# Facing a lysine-rimmed hydrophobic patch: design notes on an Abiotrophia DUF2922 domain

The target is a DUF2922 domain-containing protein from Abiotrophia, a domain of unknown function. The binder is a 78-residue minibinder.

Target sequence: MAEVKTTKKLDLNFKAADGKSKKISLAHAKDNLDANTVKSAMDTIVAKNIFEKDSVDQYASAKNANMVTRSVEEIYKAEN

Starting binder sequence: DEEEEELYRDLFELFQAFFELSVAEPPSSVEDVREAMDELLEQLLDLELRGEGRGPPRVIARVGARFDLEFAEILRRQ

Backbone model:
């Protein structure tokens, strides 16, 4: 029987104060997260604003959040 | 000192915000909580804290220890 291997991660995308993109990826994200819950978490990170690099705030604003799913189906596997 | 305590509170609140996305309530196991915490810590350890440089290891370890205690308490009550 073919086996499909599926992985998921939640990508939280932010912009640093200099406009560069910053991402936090959560491989253990809950299923069925609603947008308000994700927004609230991202808003907390932006409001705390305690992380910087070279004096640039790294999580200055939220951009979006994506649930990224990767599915791999093995079509052929060589024998012993 | 008071700056370290404020940093601890801010980090703890950030970790709580991330854990609301990752950890079921109640959590399925202590191992799941620890994996989510470790994953988050690894992504944050290379960043500098505002005005302080990289976060001191004591504050980060203290946040992790507090989460271990709180989640162990929750699982014990189940």
């Amino acid at each position: 029987m073919a086996e499909v291997k599926t992985t998921k991660k939640l990508d939280l995308n932010f912009k640093a104060a200099d406009g560069k993109s910053k991402k936090i990826s959560l491989a253990h994200a809950k299923d069925n997260l609603d947008a308000n819950t994700v927004k609230s978490a991202m808003d907390t990170i932006v409001a705390k604003n305690i992380f910087e690099k070279d004096s640039v705030d790294q999580y200055a604003s939220a951009k979006n959040a994506n649930m990224v799913t990767r599915s791999v189906e093995e079509i052929y596997k060589a024998e012993n | 000192d008071e700056e370290e305590e404020e940093l601890y509170r801010d980090l703890f609140e950030l970790f709580q915000a991330f854990f609301e996305l990752s950890v079921a309530e109640p959590p399925s196991s202590v191992e799941d909580v620890r994996e989510a915490m470790d994953e988050l810590l690894e992504q944050l350890l290379d960043l500098e804290l505002r005005g302080e440089g990289r976060g001191p290891p004591r504050v980060i370890a203290r946040v992790g220890a507090r989460f271990d205690l709180e989640f162990a308490e929750i699982l014990r009550r189940q």

The site poses a mixed chemical problem. Its middle is greasy: Leu10, Leu12, Ile24 and Leu26 on the target's strands lie beside Val38, Ala41 and Ile45 on a helix. Around this run the positive charges of Lys30, Lys48 and Lys53, and a loop offers Ile50, Phe51, Glu52 and Tyr59. A binder must bury the oily part without wasting the charged rim. In the starting design, helix 1 covers most of the patch, while helix 2 and the loop after it reach the edges.

Structures and binding changes alike were computed by modelling the interfaces; nothing here was measured. Each step altered the best design so far, called the template.

## 1. Asp10, beside a target lysine

The change was D10N, on helix 1. Asp10 packed against the target's Lys48 and Ile50 and formed a salt bridge with Lys48. I'd call D10N neutral for binding the target, as predicted; the template stayed. Asn10 kept both packing contacts and replaced the salt bridge with a hydrogen bond to Lys48. That remaining polar link probably made up for the lost charge.

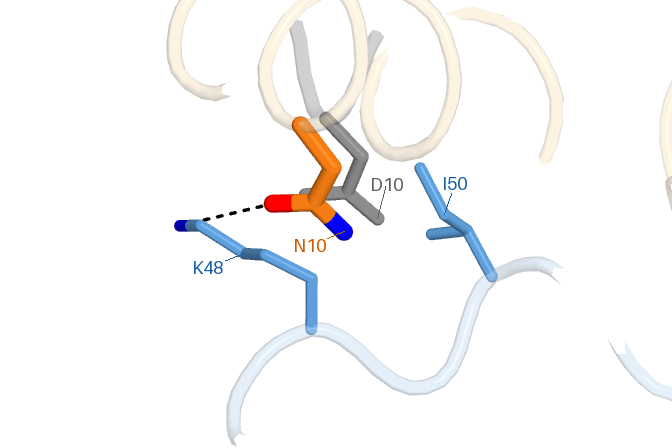
Close-up of D10N, with the old side chain gray, the new one orange, and target residues Lys48 and Ile50 blue. These views use one predicted model apiece and draw its polar contacts as dashes; the description keeps to bonds found in a majority of the models.

## 2. Three positions across two helices

The changes were L11Y and F18L on helix 1 and E39P on helix 2. Leu11 packed on Ile50 and Phe51, and Phe18 on Leu12, Ile24, Leu26 and Ile45. Glu39 touched Leu26 and Ala27, its side chain hydrogen-bonding to Ala27's backbone. Binding to the target was assessed for the triple variant, which was predicted to bind far less strongly than the template, so the template stayed. The model settled on no reliable placement, leaving no new contacts to read. Proline's poor fit within helices is a likely contributor, but the three effects can't be separated.

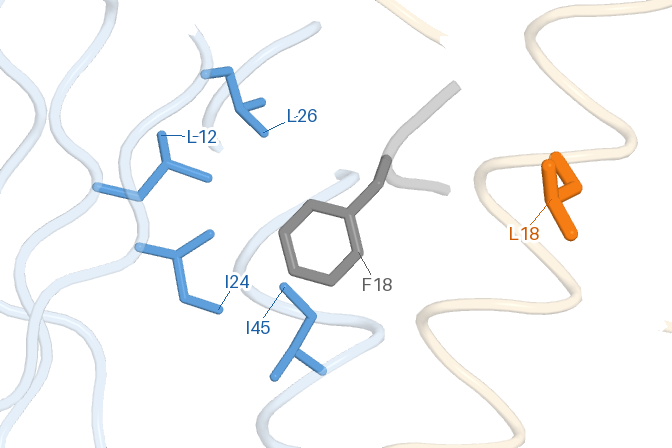
Close-up of F18L, laid onto the earlier design's pose, with target residues Leu12, Ile24, Leu26 and Ile45.

## 3. Leu14, facing the target's helix and loop

The change was L14M, on helix 1. Leu14 packed on Ile45, Ile50 and Phe51. If L14M was made, the binder was expected to bind the target about equally well, and the template stayed. Met14 touched the same three residues, presumably because one flexible, greasy side chain had replaced another of similar size.

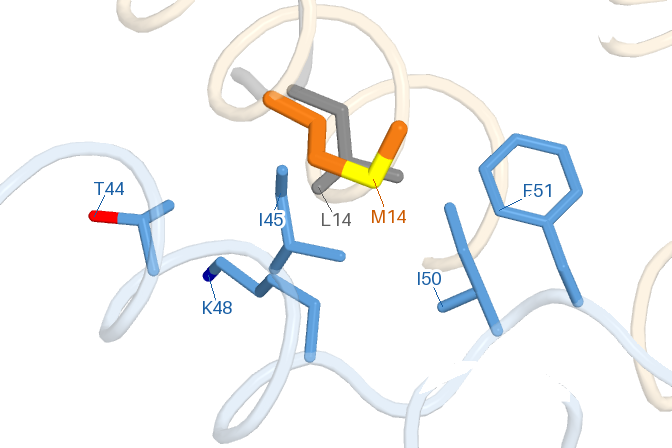
Close-up of L14M, with target residues Thr44, Ile45, Lys48, Ile50 and Phe51.

## 4. One quiet position and two at the edge

The changes were F19W on helix 1, E35H on helix 2 and L49K in the following loop. Phe19 had no steady target contact, Glu35 packed on His28, and Leu49 packed on Phe51. For the triple variant, predicted affinity for the target fell relative to the template, which stayed. No dependable pose emerged. Putting a charged lysine where leucine had met Phe51 may have hurt, though the other two changes could share the blame.

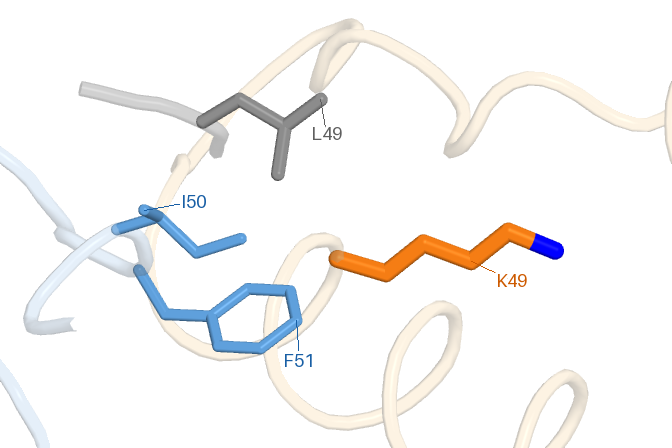
Close-up of L49K, laid onto the earlier design's pose, with target residues Ile50 and Phe51.

## 5. Small reshaping along helix 1

The changes were L11I, E13D and L21I. Leu11 packed on Ile50 and Phe51; Glu13 packed on Lys48 and formed a salt bridge with it. Leu21 sat among Leu26, Leu33, Thr37, Val38 and Ala41, with a backbone-to-backbone hydrogen bond to Lys30. Status of the triple variant: predicted affinity about retained from the template, which stayed. Ile11 made only light contact with Ile50, Asp13 kept the salt bridge, and Ile21 lost only Val38. The likely reason is that each change preserved its position's character, greasy or acidic.

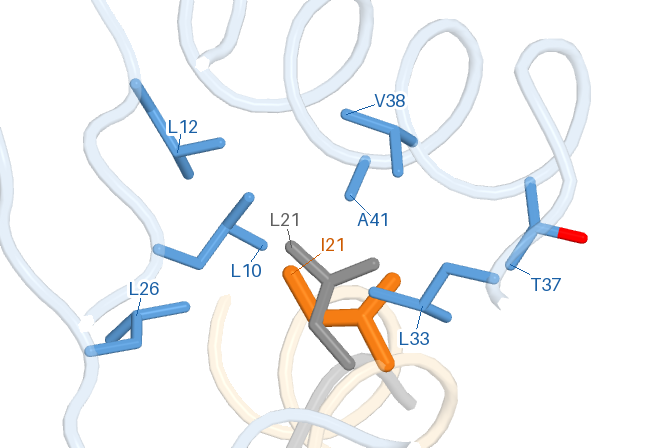
Close-up of L21I, with target residues Leu10, Leu12, Leu26, Leu33, Thr37, Val38 and Ala41.

## 6. Glu39, over a strand edge

The change was E39Y, on helix 2. Glu39 packed on Leu26 and Ala27, and its side chain hydrogen-bonded to Ala27's backbone. Computed for E39Y: weaker predicted binding to the target. The template stayed. The model gave no trustworthy placement for the variant, so the contacts don't explain the result; tyrosine's bulk may simply have been hard to fit here.

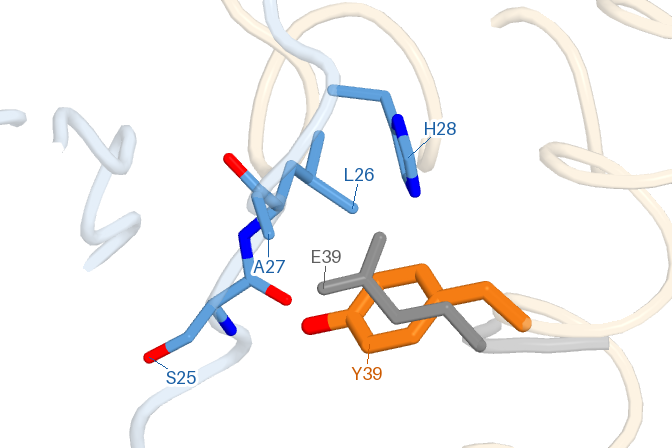
Close-up of E39Y, laid onto the earlier design's pose, with target residues Ser25, Leu26, Ala27 and His28.

## 7. Leu14 again, with a branched side chain

The change was L14I. Leu14 still packed on Ile45, Ile50 and Phe51. I'd call L14I a winner for binding the target, by prediction, and it became the new template. Ile14 gave up Phe51 but reached Thr44 and Lys48 while keeping Ile45 and Ile50. Its branched shape probably suited the target's helix better than leucine or methionine did. Nearby, Leu40 came to touch Ile24, and Leu47 touched Lys53.

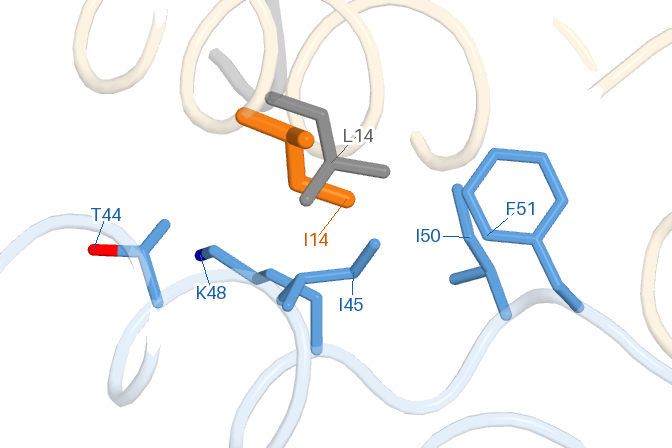
Close-up of L14I, with target residues Thr44, Ile45, Lys48, Ile50 and Phe51.

## 8. Three polar side chains

The changes were E20A on helix 1, E39H on helix 2 and R50V in the loop. Glu20's backbone hydrogen-bonded to Lys30, and Glu39 held Leu26 and Ala27 as before. Arg50 packed on Ile50 and Glu52, its side chain bonding to Asn49's backbone and its own backbone to that of Ile50. Binding to the target was assessed for this variant, and it was predicted to bind less strongly than the template, which stayed. Ala20 kept its backbone bond, and His39 switched to Ser25's backbone while still touching Ala27. Val50 kept only the backbone link; losing arginine's polar reach is a plausible cause, but not an isolated one.

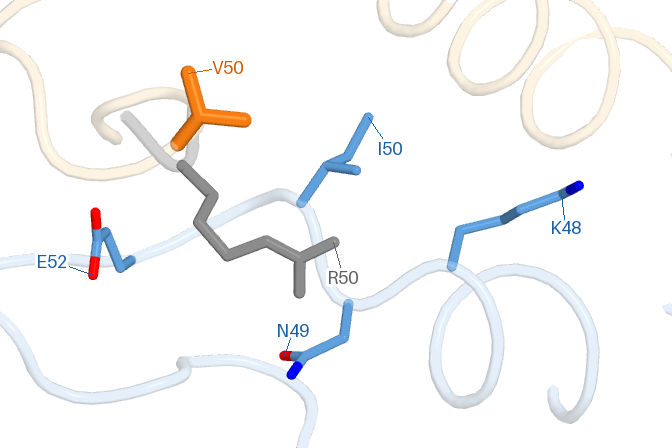
Close-up of R50V, with target residues Lys48, Asn49, Ile50 and Glu52.

## 9. Trimming helix 1

The changes were E13D, I14A and E20A. Glu13 held Lys48 by packing and a salt bridge, Ile14 packed on Thr44, Ile45, Lys48 and Ile50, and Glu20's backbone bonded to Lys30. If these changes were made, the binder was expected to bind the target worse, and the template stayed. Asp13 and Ala20 kept their listed contacts, while Ala14 only grazed Ile45 and Ile50. The small alanine probably left the patch poorly filled, although the step doesn't isolate it.

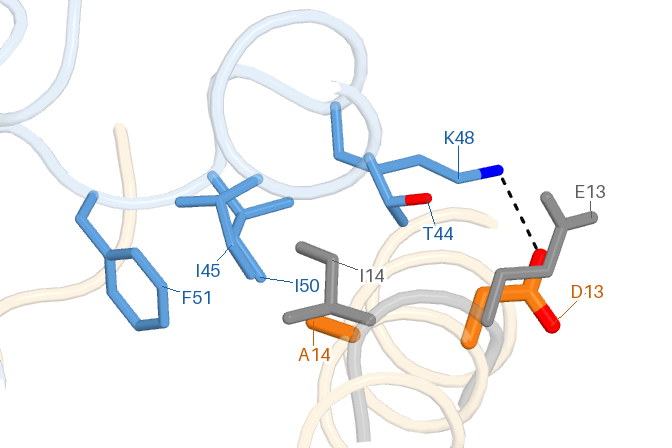
Close-up of I14A and E13D, with target residues Thr44, Ile45, Lys48, Ile50 and Phe51.

## 10. Leu21, in the greasy middle

The change was L21F, on helix 1. Leu21 packed on Leu26, Leu33, Thr37, Val38 and Ala41, with its backbone bonded to that of Lys30. For L21F, predicted affinity for the target fell relative to the template, which stayed. Phe21 gained Leu10 but lost Val38, and Phe18 shifted off Ile45. The larger ring probably crowded a space that leucine had filled well.

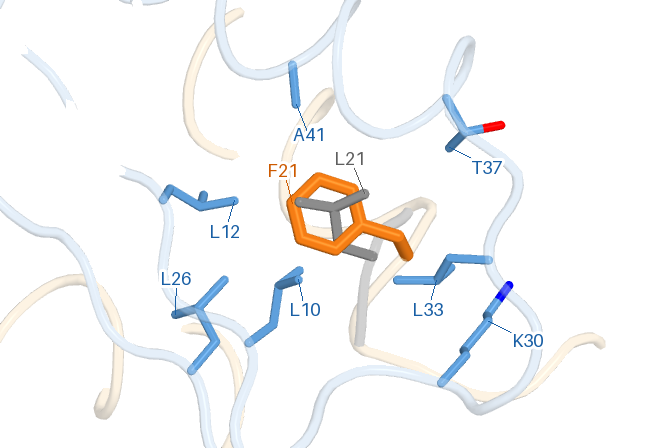
Close-up of L21F, with target residues Leu10, Leu12, Leu26, Lys30, Leu33, Thr37 and Ala41.

## 11. Leu21, made small

The change was L21A, at the same position, where Leu21 made the five packing contacts and the backbone bond just described. Status of L21A: predicted affinity diminished versus the template, which stayed. Ala21 kept the backbone bond to Lys30 but none of the packing. The likely reason is lost greasy surface, since alanine is too short to replace it.

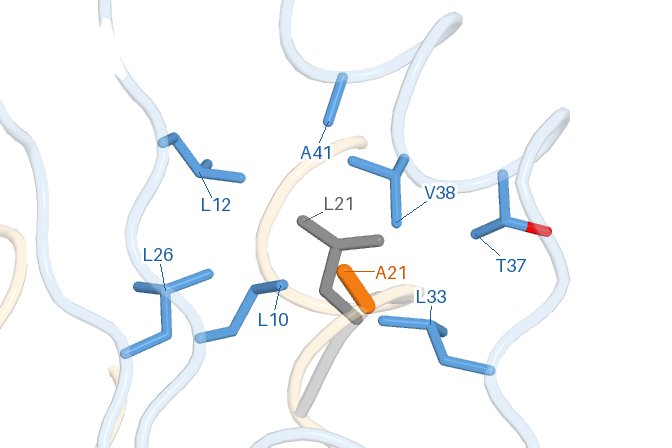
Close-up of L21A, with target residues Leu10, Leu12, Leu26, Leu33, Thr37, Val38 and Ala41.

## 12. Leu47, in the loop after helix 2

The change was L47W. Leu47 packed on Lys22, Phe51, Lys53, Gln58 and Tyr59. Computed for L47W: weaker predicted binding to the target. The template stayed. Trp47 held only Phe51, so the bulkier side chain was probably too large to settle among the neighbors leucine had reached.

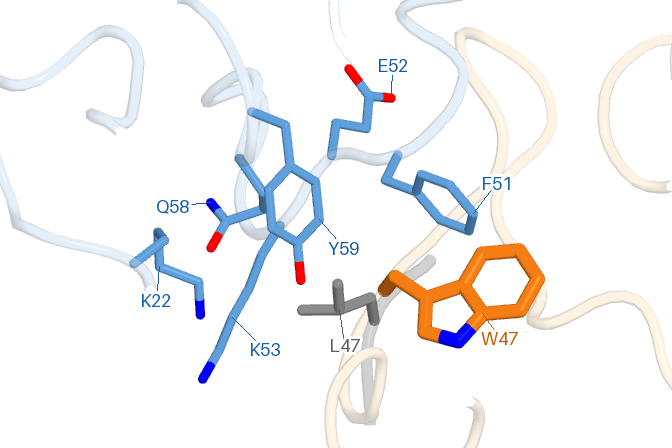
Close-up of L47W, with target residues Lys22, Phe51, Glu52, Lys53, Gln58 and Tyr59.

## 13. One contact position and two remote ones

The changes were V33A on helix 2, L49Y in the loop and P56I on helix 3. Only Leu49 touched the target, packing on Ile50 and Phe51. I'd call the trio a winner for binding the target, by prediction, and it became the new template. Tyr49 met the same two residues, and positions 33 and 56 still touched nothing. Elsewhere, Ile14 gained Phe51, Ala36 reached His28 and Glu48 reached Lys53, while Leu7, Leu11 and Ala17 each lost a contact. An aromatic ring beside Phe51 may have helped, but the contacts don't settle which change mattered.

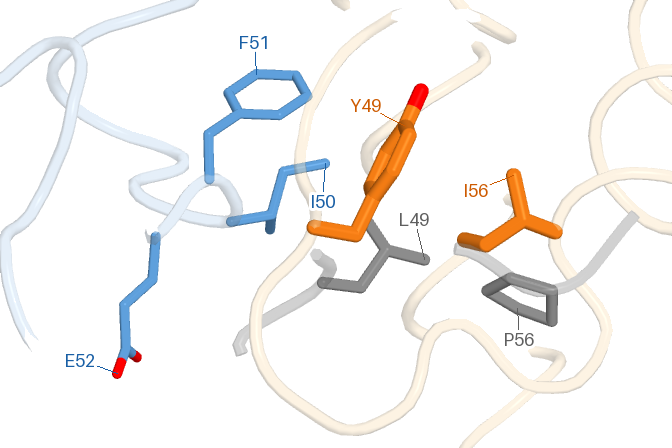
Close-up of L49Y and P56I, with target residues Ile50, Phe51 and Glu52.

## 14. Four changes, from helix 1 to the loop

The changes were L7W, A17E and L21V on helix 1 and R50M in the loop. Leu7 lightly touched Ile50, Ala17 packed on Ala41, and Leu21 kept its greasy contacts and Lys30 bond. Arg50 now formed salt bridges with Glu52 and Asp57, besides bonding to Asn49 and Ile50. Binding to the target was assessed for this variant, and it was predicted to bind far less strongly than the template, which stayed. No reliable pose was found. Losing arginine's charge opposite two acids is one plausible cause among four changes.

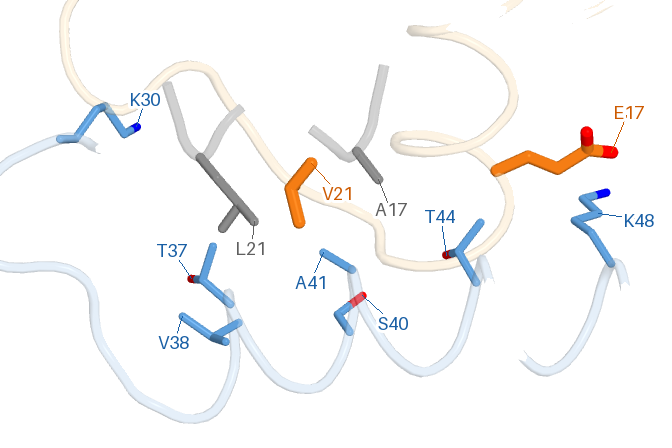
Close-up of L21V and A17E, laid onto the earlier design's pose, with target residues Lys30, Thr37, Val38, Ser40, Ala41, Thr44 and Lys48.

## 15. The side facing His28

The changes were E20Q on helix 1 and E35V and A36R on helix 2. Glu20's backbone bonded to Lys30, Glu35 lightly touched His28, and Ala36 packed on it. If these changes were made, the binder was expected to bind the target far worse, and the template stayed. Gln20 kept the backbone bond, but Val35 and Arg36 both lost His28. That shared loss may have contributed, though it seems modest for so large a drop.

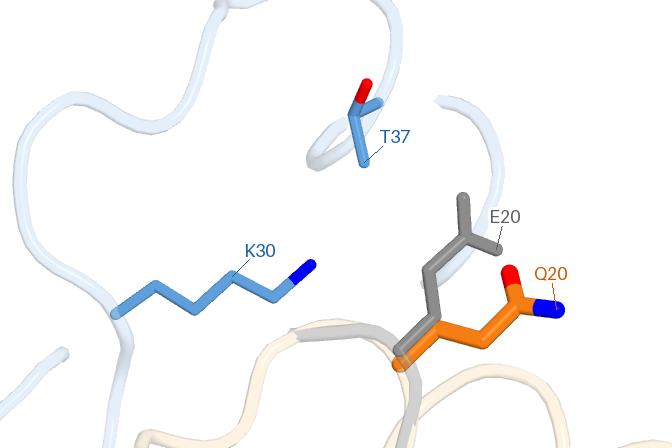
Close-up of E20Q, with target residues Lys30 and Thr37.

## 16. Four changes around the greasy patch

The changes were L11I and F18L on helix 1, A24S in the next loop and Q43I on helix 2. Leu11 packed on Ile50, Phe18 on Leu12, Ile24, Leu26 and Ile45, and Ala24 grazed Lys30. Gln43's side chain bonded to Ser25's backbone. For this variant, predicted affinity for the target rose relative to the template, and it became the new one. The new side chains made only light contacts, but Leu21 gained Leu10 and Leu12, and Ser22's side chain bonded to His28's backbone. Smaller Leu18 may have let Leu21 settle deeper; the step can't prove it.

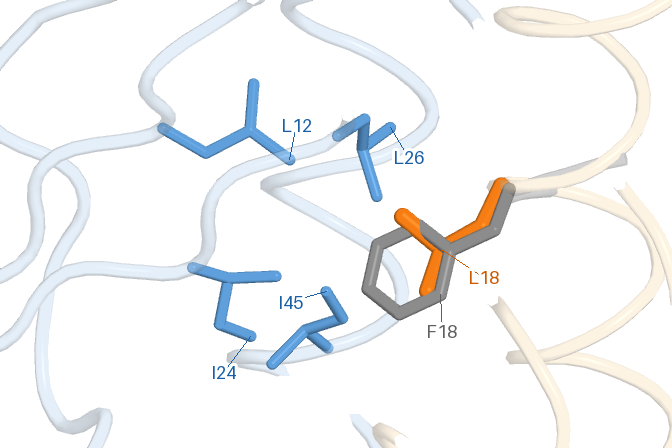
Close-up of F18L, with target residues Leu12, Ile24, Leu26 and Ile45.

## 17. Tyr49, on its own

The change was Y49L, restoring the original leucine in the loop. Tyr49 packed on Ile50 and Phe51. Status of Y49L: predicted affinity far diminished versus the template, which stayed. Leu49 only brushed Ile50 and Glu52 and no longer met Phe51. Losing the aromatic contact is the likeliest reason.

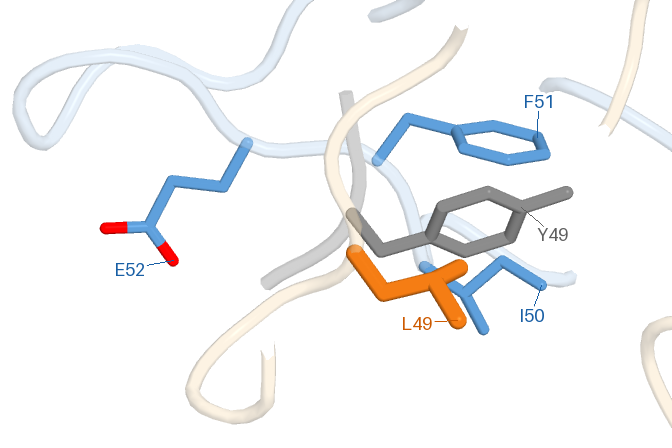
Close-up of Y49L, with target residues Ile50, Phe51 and Glu52.

## 18. Charge beside Lys48

The changes were E13S and I14K on helix 1 and A36L on helix 2. Glu13 held Lys48 through a salt bridge, Ile14 packed on Ile45, Lys48, Ile50 and Phe51, and Ala36 packed on His28. Computed for the triple variant: far weaker predicted binding to the target. The template stayed. Ser13 only grazed Thr44, Lys14 kept Ile45 and bonded to Lys48's backbone, and Leu36 kept His28. Removing a negative charge and adding a positive one near Lys48 probably hurt, though the changes came together.

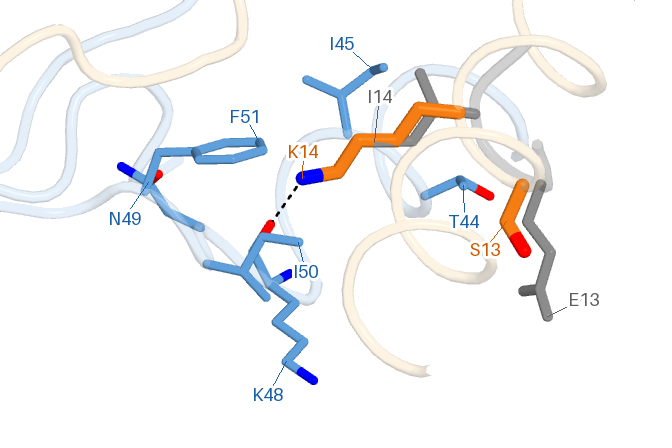
Close-up of I14K and E13S, with target residues Thr44, Ile45, Lys48, Asn49, Ile50 and Phe51.

## 19. Leu47, made polar

The change was L47Q, in the loop. Leu47 packed on Phe51 and Tyr59. I'd call L47Q neutral for binding the target, as predicted, and the template stayed. Gln47 kept both contacts and added a hydrogen bond to Tyr59. That gain was probably offset by losses elsewhere, including the salt bridge between Glu48 and Lys53.

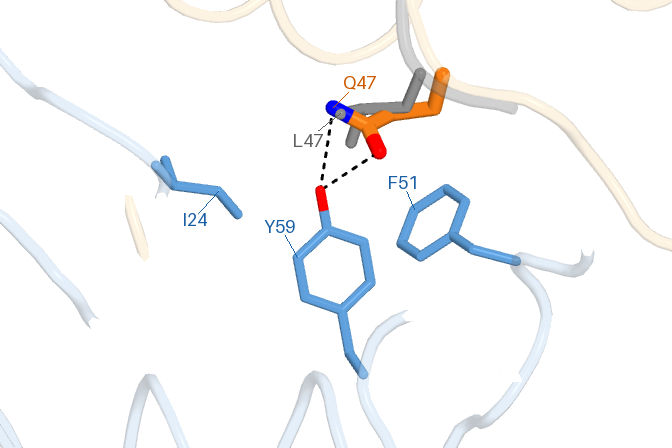
Close-up of L47Q, with target residues Ile24, Phe51 and Tyr59.

## The design that remained

The best design overall was the one from step 16, predicted to bind far more strongly than the start.

Final binder sequence: DEEEEELYRDIFEIFQALFELSVSEPPSSVEDAREAMDELLEILLDLEYRGEGRGIPRVIARVGARFDLEFAEILRRQ

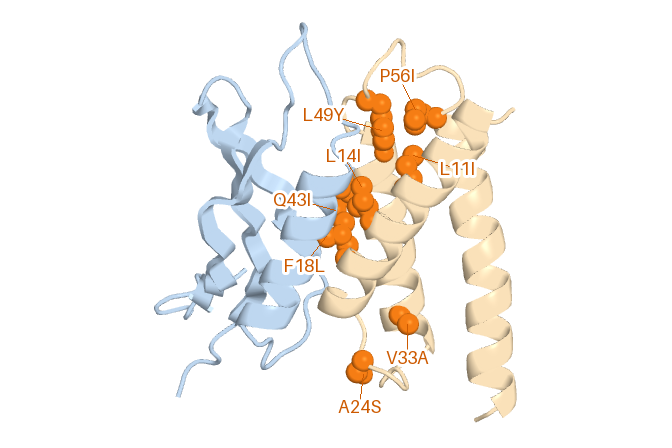
The whole final complex, target pale blue and binder pale orange, with side chains that differ from the start as orange spheres.

## What this target wants from a binder

The predictions favor a greasy, well-fitted helix 1. Position 21 should carry leucine: phenylalanine and alanine each did worse alone, while isoleucine was tolerated in a mixed step. Position 14 favors isoleucine over leucine or methionine; alanine and lysine there appeared only in losing combinations.

Near Lys48, acids at positions 10 and 13 fit the charge, though asparagine served equally well at 10. Opposite Phe51, tyrosine at 49 has the clearest support, since reverting it alone cost much predicted affinity. Position 47 accepts leucine or glutamine, but not tryptophan.

At the rim, keep Glu39, since tyrosine alone did worse. Arg50 suits Glu52 and Asp57, though its replacements were tested only in groups. The benefit of the changes at 11, 18, 24 and 43 belongs to the set: F18L also appeared in a losing combination. What to avoid is excess bulk at 21 or 47, too little side chain at 21, and, more tentatively, added positive charge beside Lys48.